A nanobody against an archaeal PRC-barrel protein

A lone tryptophan sat in a helical turn at the binding site of the target, a PRC-barrel domain-containing protein from Archaea, just ahead of a glycine-rich strand. All structures and effects on binding described here came from computational prediction, and none was measured at the bench.

Target sequence: MSGKEAIPRSKLIGMQVYNPDGTYVGKIEDLAFIPGEKEILVKVRDRYGRSTDVEWDNLGGVGDIVILKEKVEVKPPPEKEKVICPTCGKPATYIQQYKRWYCYNCKKYL

Starting nanobody: EVQLVESGGGLVQPGGSLRLSCAASGVTFSDYDMGWFRQAPGKGREFVATHSSKYNGGRTNYADSVKGRFTISRDNAGNSVYLQMNSLRAEDTAVYYCLFFRLSYGKGSFGPQYWGQGTQVTVSS

In the starting model, binder Phe110, in the CDR3 loop, lay against that tryptophan, target Trp56, while binder Ser104 and Gly111 paired with the backbone of target Gly60. From the binder's framework, Phe37, Phe47 and Trp115 covered a patch around target Tyr18 and Ile65, and binder Arg45 formed a salt bridge with target Asp64. Every replacement was made in the binder, and each mutant was built on and compared with the template, the best design so far. Only a predicted gain changed the template.

1. Leu103Gly, Ser109Asn and Gly111Ser, all in CDR3, gave a large predicted loss. Binder Leu103 had rested against target Pro20, Gly60 and Ile67, and glycine plausibly removed that nonpolar cover while loosening the loop. The mutant could not be placed reliably on the target, so its own contacts were unknown.

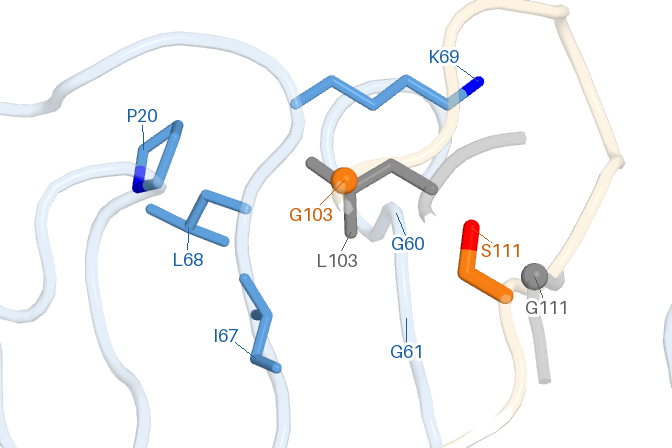
Leu103Gly and Gly111Ser, with old side chains in gray and new in orange, near target Pro20, Gly60 and Ile67 in blue. These views use one predicted model apiece and draw its polar contacts as dashes; the text goes by what most predictions agree on, which may be fewer bonds.

2. Met34Val in CDR1, with Ser109Arg and Gln113Ile in CDR3, brought a predicted loss. Binder Gln113 had hydrogen-bonded to the backbone of target Asp64 and Ile65; isoleucine exchanged those bonds for packing against target Gly61, Val62, Ile65 and Ile67. Arg109 only grazed the target and Val34 made no lasting contact, but the cost could not be assigned to any one replacement.

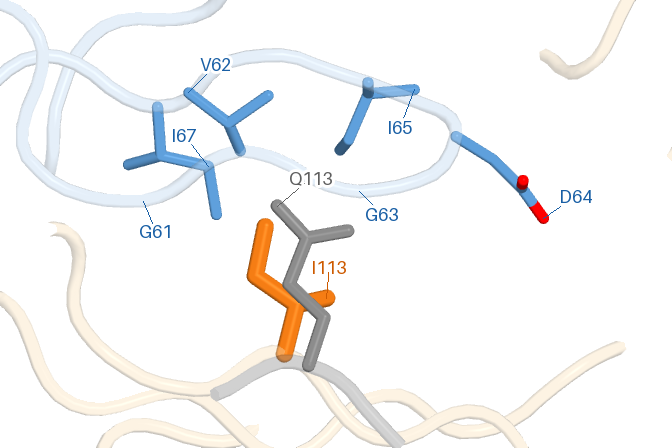
Gln113Ile beside target Gly61 through Ile65 and Ile67.

3. Combining Phe101Ile, Gly108Gln and Ser109His produced a large predicted loss and left the binding mode uncertain. Binder Phe101 had leaned on target Ile67, whereas the other two positions only brushed target Gly3. Losing the ring may have mattered, as may losing a flexible glycine.

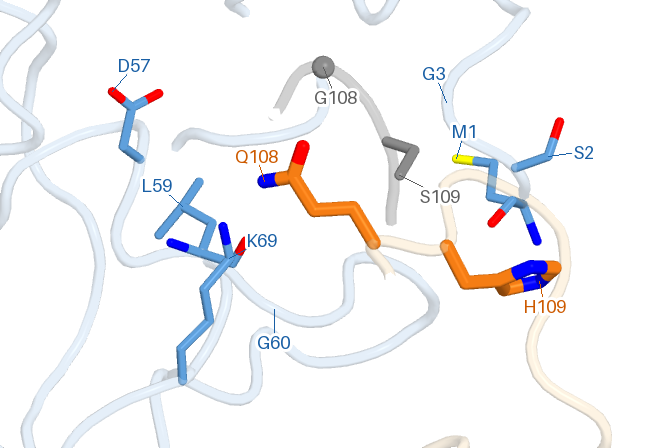
Gly108Gln and Ser109His, laid onto the earlier design's pose, near target Gly3, Asp57 and Lys69.

4. With Phe101Leu, Ser104Asn and Phe110Trp, the predicted loss was again large. Binder Phe110 had nestled among target Ile7, Trp56, Leu59, Gly61 and Val62. An indole might have been too bulky for that hydrophobic patch, but the ring at binder position 101 had gone too, and no dependable complex emerged to inspect.

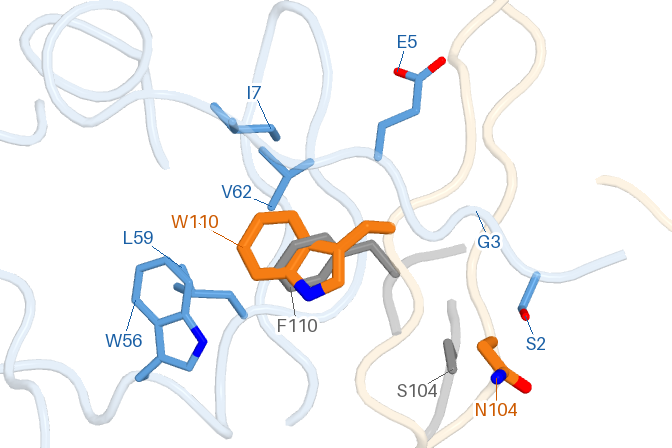
Phe110Trp and Ser104Asn with target Ile7, Trp56, Leu59 and Val62.

5. Tyr105Met and Gln113Asn led to a large predicted loss, with no trustworthy placement of the binder. Its Tyr105 had lain against target Lys69. Asparagine, a methylene shorter than glutamine, may have fallen short of the backbone of target Asp64 and Ile65 while offering little packing in return.

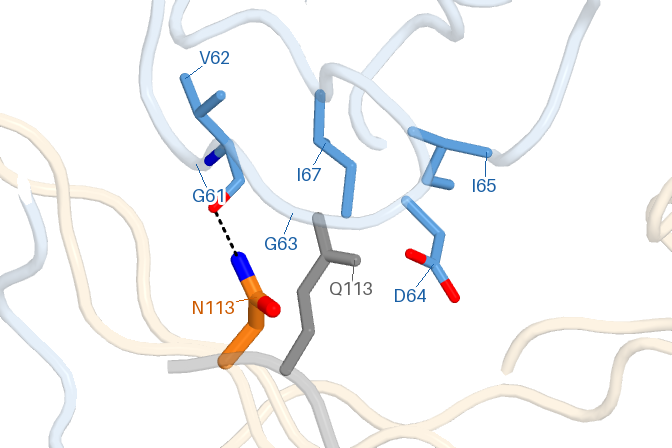
Gln113Asn near target Gly63, Asp64 and Ile65.

6. Leu99Ser with Tyr105Phe registered a predicted loss. Binder position 99 gave up its light touch on target Ile65 and Ile67, and the ring at 105, lacking its hydroxyl, only skimmed target Lys69. A new hydrogen bond from the backbone of binder Gly108 to target Asp57 apparently did not compensate.

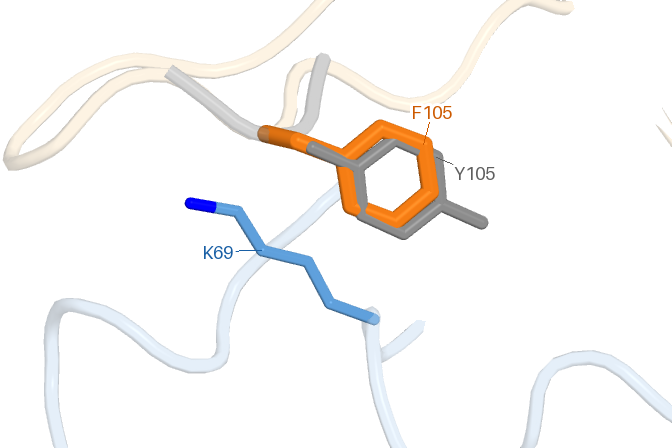
Tyr105Phe beside target Lys69.

7. Gly106Glu, Lys107Arg and Gly111Arg amounted to a predicted loss. Binder Arg107 gained salt bridges with target Glu39 and Asp57, the backbones of binder Glu106 and Gly108 bonded to target Lys69 and Asp57 respectively, and binder Arg111 stayed paired with target Gly60. These favorable-looking contacts did not explain the result.

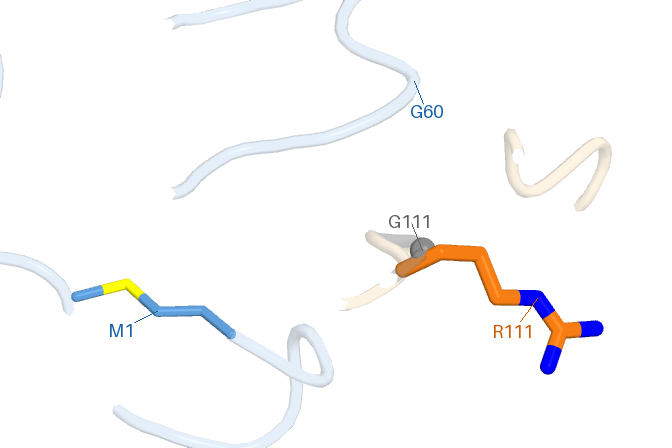
Gly111Arg with target Met1 and Gly60.

8. For Ser104Arg, Gly108Tyr and Phe110Met, the prediction was a loss. The binder's backbone at 104 switched from target Gly60 to Lys69, and its Tyr108 hardly reached target Trp56 and Asp57. Binder Met110 occupied much the same patch as phenylalanine, though a flexible chain may have filled it less well than a flat ring.

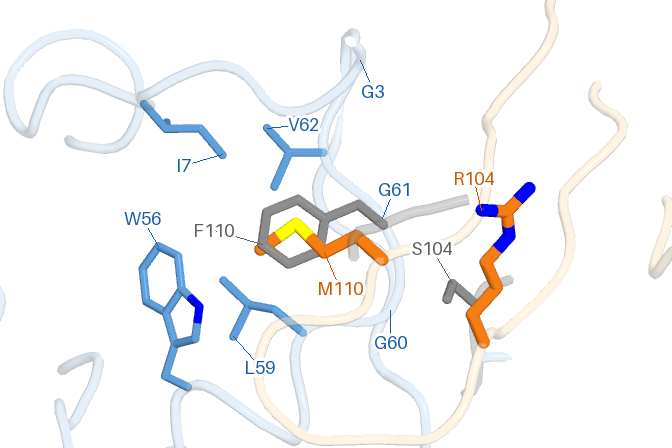
Phe110Met and Ser104Arg with target Ile7, Trp56, Leu59, Gly60 and Val62.

9. Gly111Met alone caused a predicted loss. Its backbone pairing with target Gly60 survived, while that of binder Ser104 disappeared, and binder Arg45 added packing against target Asp64. Taken with the arginine in mutant 7, this suggested that a long side chain was poorly accommodated beside the target strand.

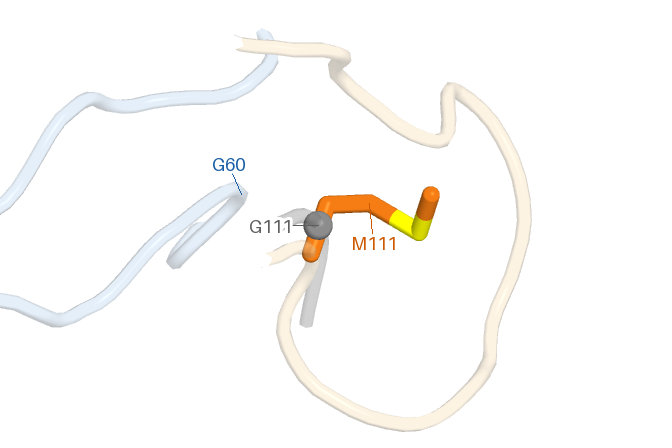
Gly111Met beside target Gly60.

10. Phe101Thr and Leu103Asn together yielded a predicted loss. Binder Thr101 still touched target Ile67, but binder Asn103 left target Pro20 and Ile67 to contact Lys69 and bond to the backbone of Leu68. Binder Arg45 also lost its hydrogen bond to target Tyr18. Small polar residues seemed poor substitutes over this nonpolar surface.

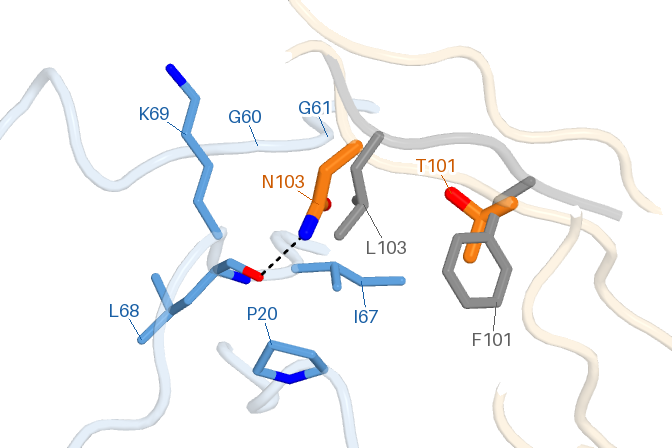
Leu103Asn and Phe101Thr near target Pro20, Ile67, Leu68 and Lys69.

11. Gly106Asp, Phe110Tyr and Gly111Asp resulted in a large predicted loss, without a credible docked structure. A hydroxyl in the hydrophobic patch by target Leu59, or a carboxylate against the backbone of target Gly60, could have been costly to bury, though neither was tested separately.

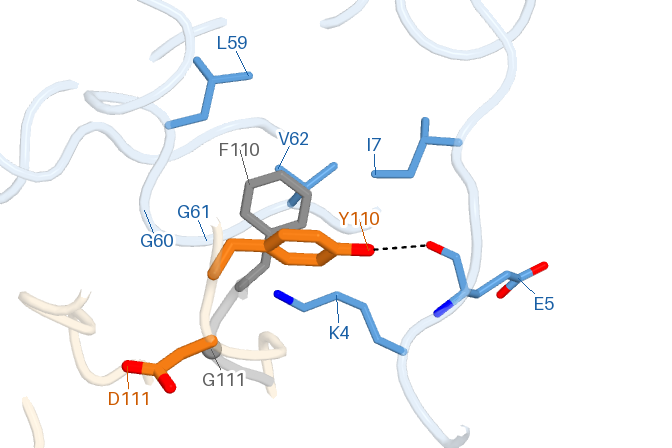
Phe110Tyr and Gly111Asp with target Ile7, Leu59, Gly60 and Val62.

12. Gly111Ser with Gln113Ile delivered a predicted gain, and both entered the template. Binder Ser111 made backbone hydrogen bonds with target Val62 as well as Gly60, while binder Ile113 paired with the backbone of target Val62 and lay against Gly61, Val62, Ile65 and Ile67. Elsewhere, binder Ser104 released target Gly60, and the backbones of binder Gly108 and Ser109 bonded to target Asp57 and Lys69 respectively. Each replacement had appeared in a losing mutant, so either they cooperated to extend the strand pairing or their earlier companions had masked a benefit.

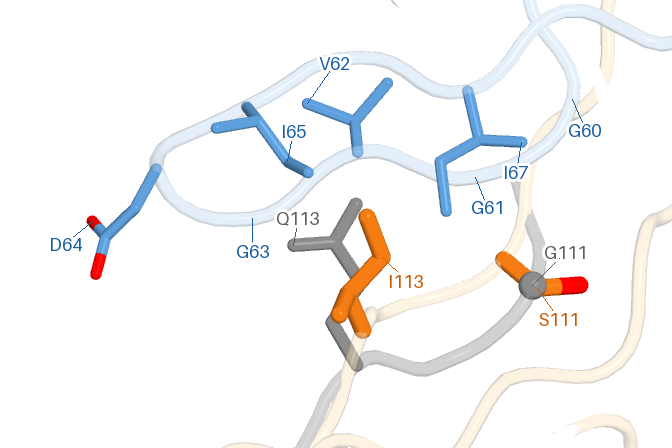
Gln113Ile and Gly111Ser along target Gly60 through Ile65 and Ile67.

13. Phe101Tyr by itself added a predicted gain and was carried forward. The binder's ring rested on target Ile67 as before, and no new hydrogen bond to the target appeared, so the contacts did not reveal why the hydroxyl helped.

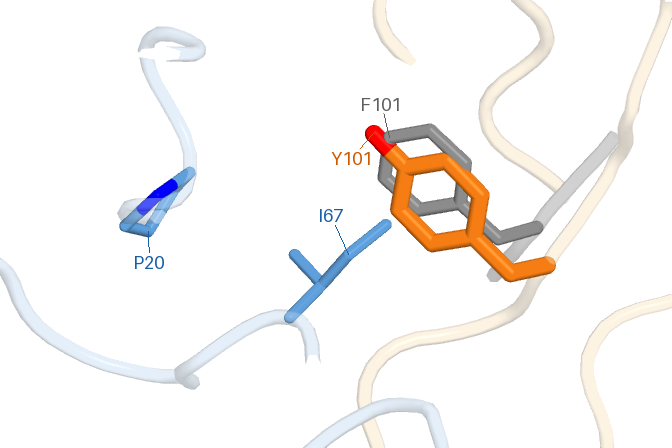
Phe101Tyr near target Pro20 and Ile67.

14. Asn56Ser, in the binder's CDR2, left predicted binding essentially unchanged and was not kept. Neither side chain made a persistent contact with the target, consistent with a mild polar exchange outside the interface.

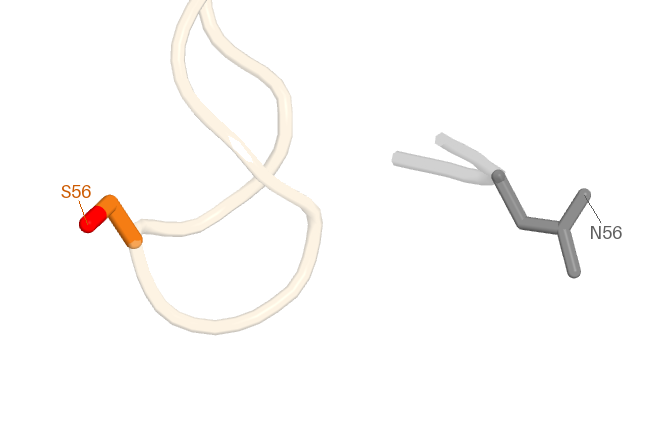
Asn56Ser, with the old binder laid onto the new pose and no target residue close enough to draw.

15. Ser104Gly, Tyr105Trp and Gly108Tyr were about neutral in the prediction, and the template stood. The binder's backbone at 104, by now bonded to target Lys69, returned to target Gly60. Binder Tyr108 settled against target Trp56 in place of a backbone hydrogen bond, while binder Trp105 merely brushed target Lys69. These exchanges may have roughly cancelled.

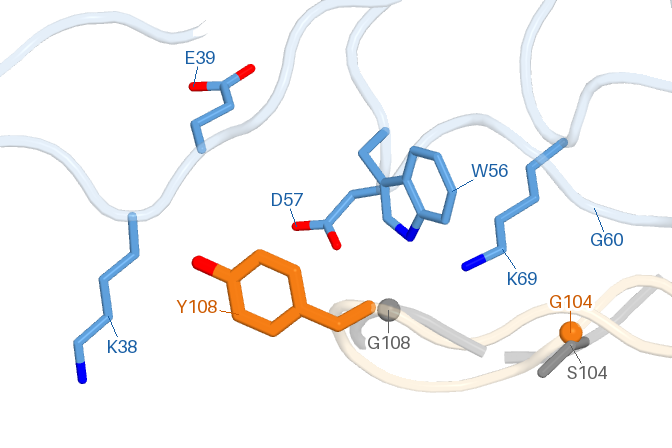
Gly108Tyr and Ser104Gly with target Trp56, Asp57, Gly60 and Lys69.

16. The single replacement Tyr101Gln incurred a large predicted loss. Glutamine still reached target Ile67 and also touched Gly61, but binder Leu103, Ser104 and Pro112 lost their contacts with target Gly60, Lys69 and Met1 respectively. The ring therefore seemed to brace the surrounding loop, which also fitted the losing mutants carrying isoleucine, leucine or threonine here.

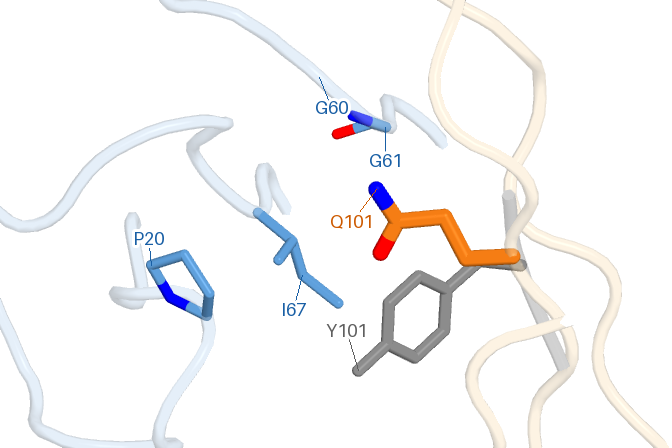
Tyr101Gln near target Pro20, Gly60, Gly61 and Ile67.

17. Gly58Arg in CDR2, with Tyr105Ala and Ser109Gly, gave a predicted gain, and all three were kept. Binder Arg58 and Ala105 had no stable contact with the target, and binder Gly109 only grazed target Leu59 and Lys69. Backbone hydrogen bonds from binder positions 104 and 109 to target Lys69, and from 108 to target Asp57, disappeared. The contacts did not account for the gain; a less strained loop was one possibility.

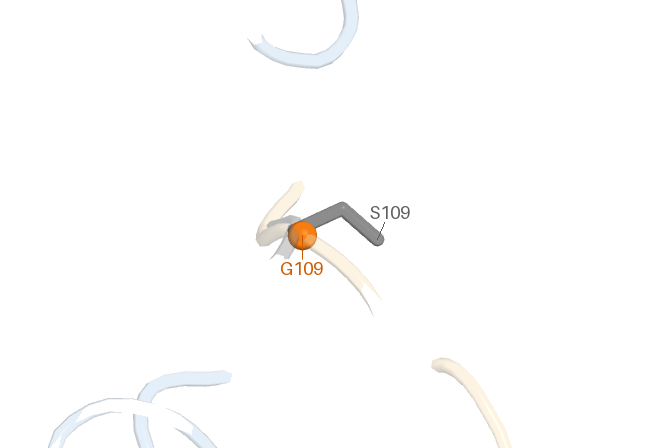
Ser109Gly, with no target residue close enough to draw.

The best design was mutant 17, carrying Gly58Arg, Phe101Tyr, Tyr105Ala, Ser109Gly, Gly111Ser and Gln113Ile. It represented a large predicted gain over the start, although its interface was modelled with only moderate confidence.

Final nanobody: EVQLVESGGGLVQPGGSLRLSCAASGVTFSDYDMGWFRQAPGKGREFVATHSSKYNGRRTNYADSVKGRFTISRDNAGNSVYLQMNSLRAEDTAVYYCLFYRLSAGKGGFSPIYWGQGTQVTVSS

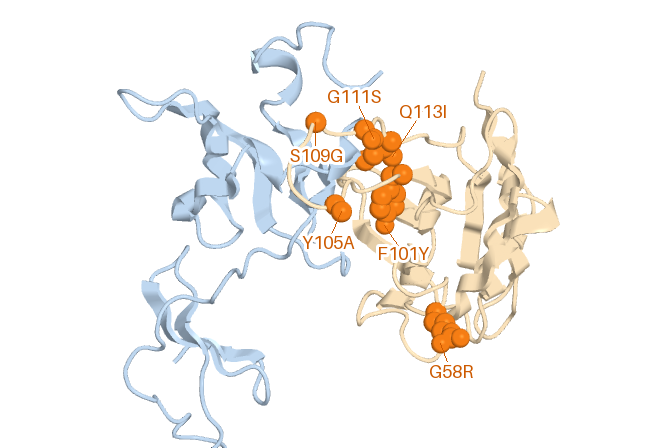
The whole final complex, with the target in pale blue, the binder in pale orange and the side chains that differ from the start as orange spheres.

The predictions favored a CDR3 that paired its backbone with the target strand from Gly60 to Val62, best achieved with a small serine at binder position 111 and a nonpolar isoleucine at 113 together. They also favored an aromatic ring at binder position 101, preferably tyrosine, over target Ile67. The best design retained Leu103 against target Pro20 and Ile67, and Phe110 in the hydrophobic patch by target Trp56; every mutant altering either showed a predicted loss, though always alongside other replacements. Binder Phe37, Arg45, Phe47 and Trp115, never varied, supplied aromatic cover for target Tyr18 and Ile65 and a positive charge for target Asp64.

The clearest things to avoid in the binder were losing the ring at 101 and placing a long side chain at 111, followed less certainly by a charge at 111 or a small or polar residue at 103. Extra salt bridges and hydrogen bonds from binder positions 104 to 109 brought no consistent predicted gain, so this target appeared to reward backbone pairing flanked by well-fitted nonpolar side chains.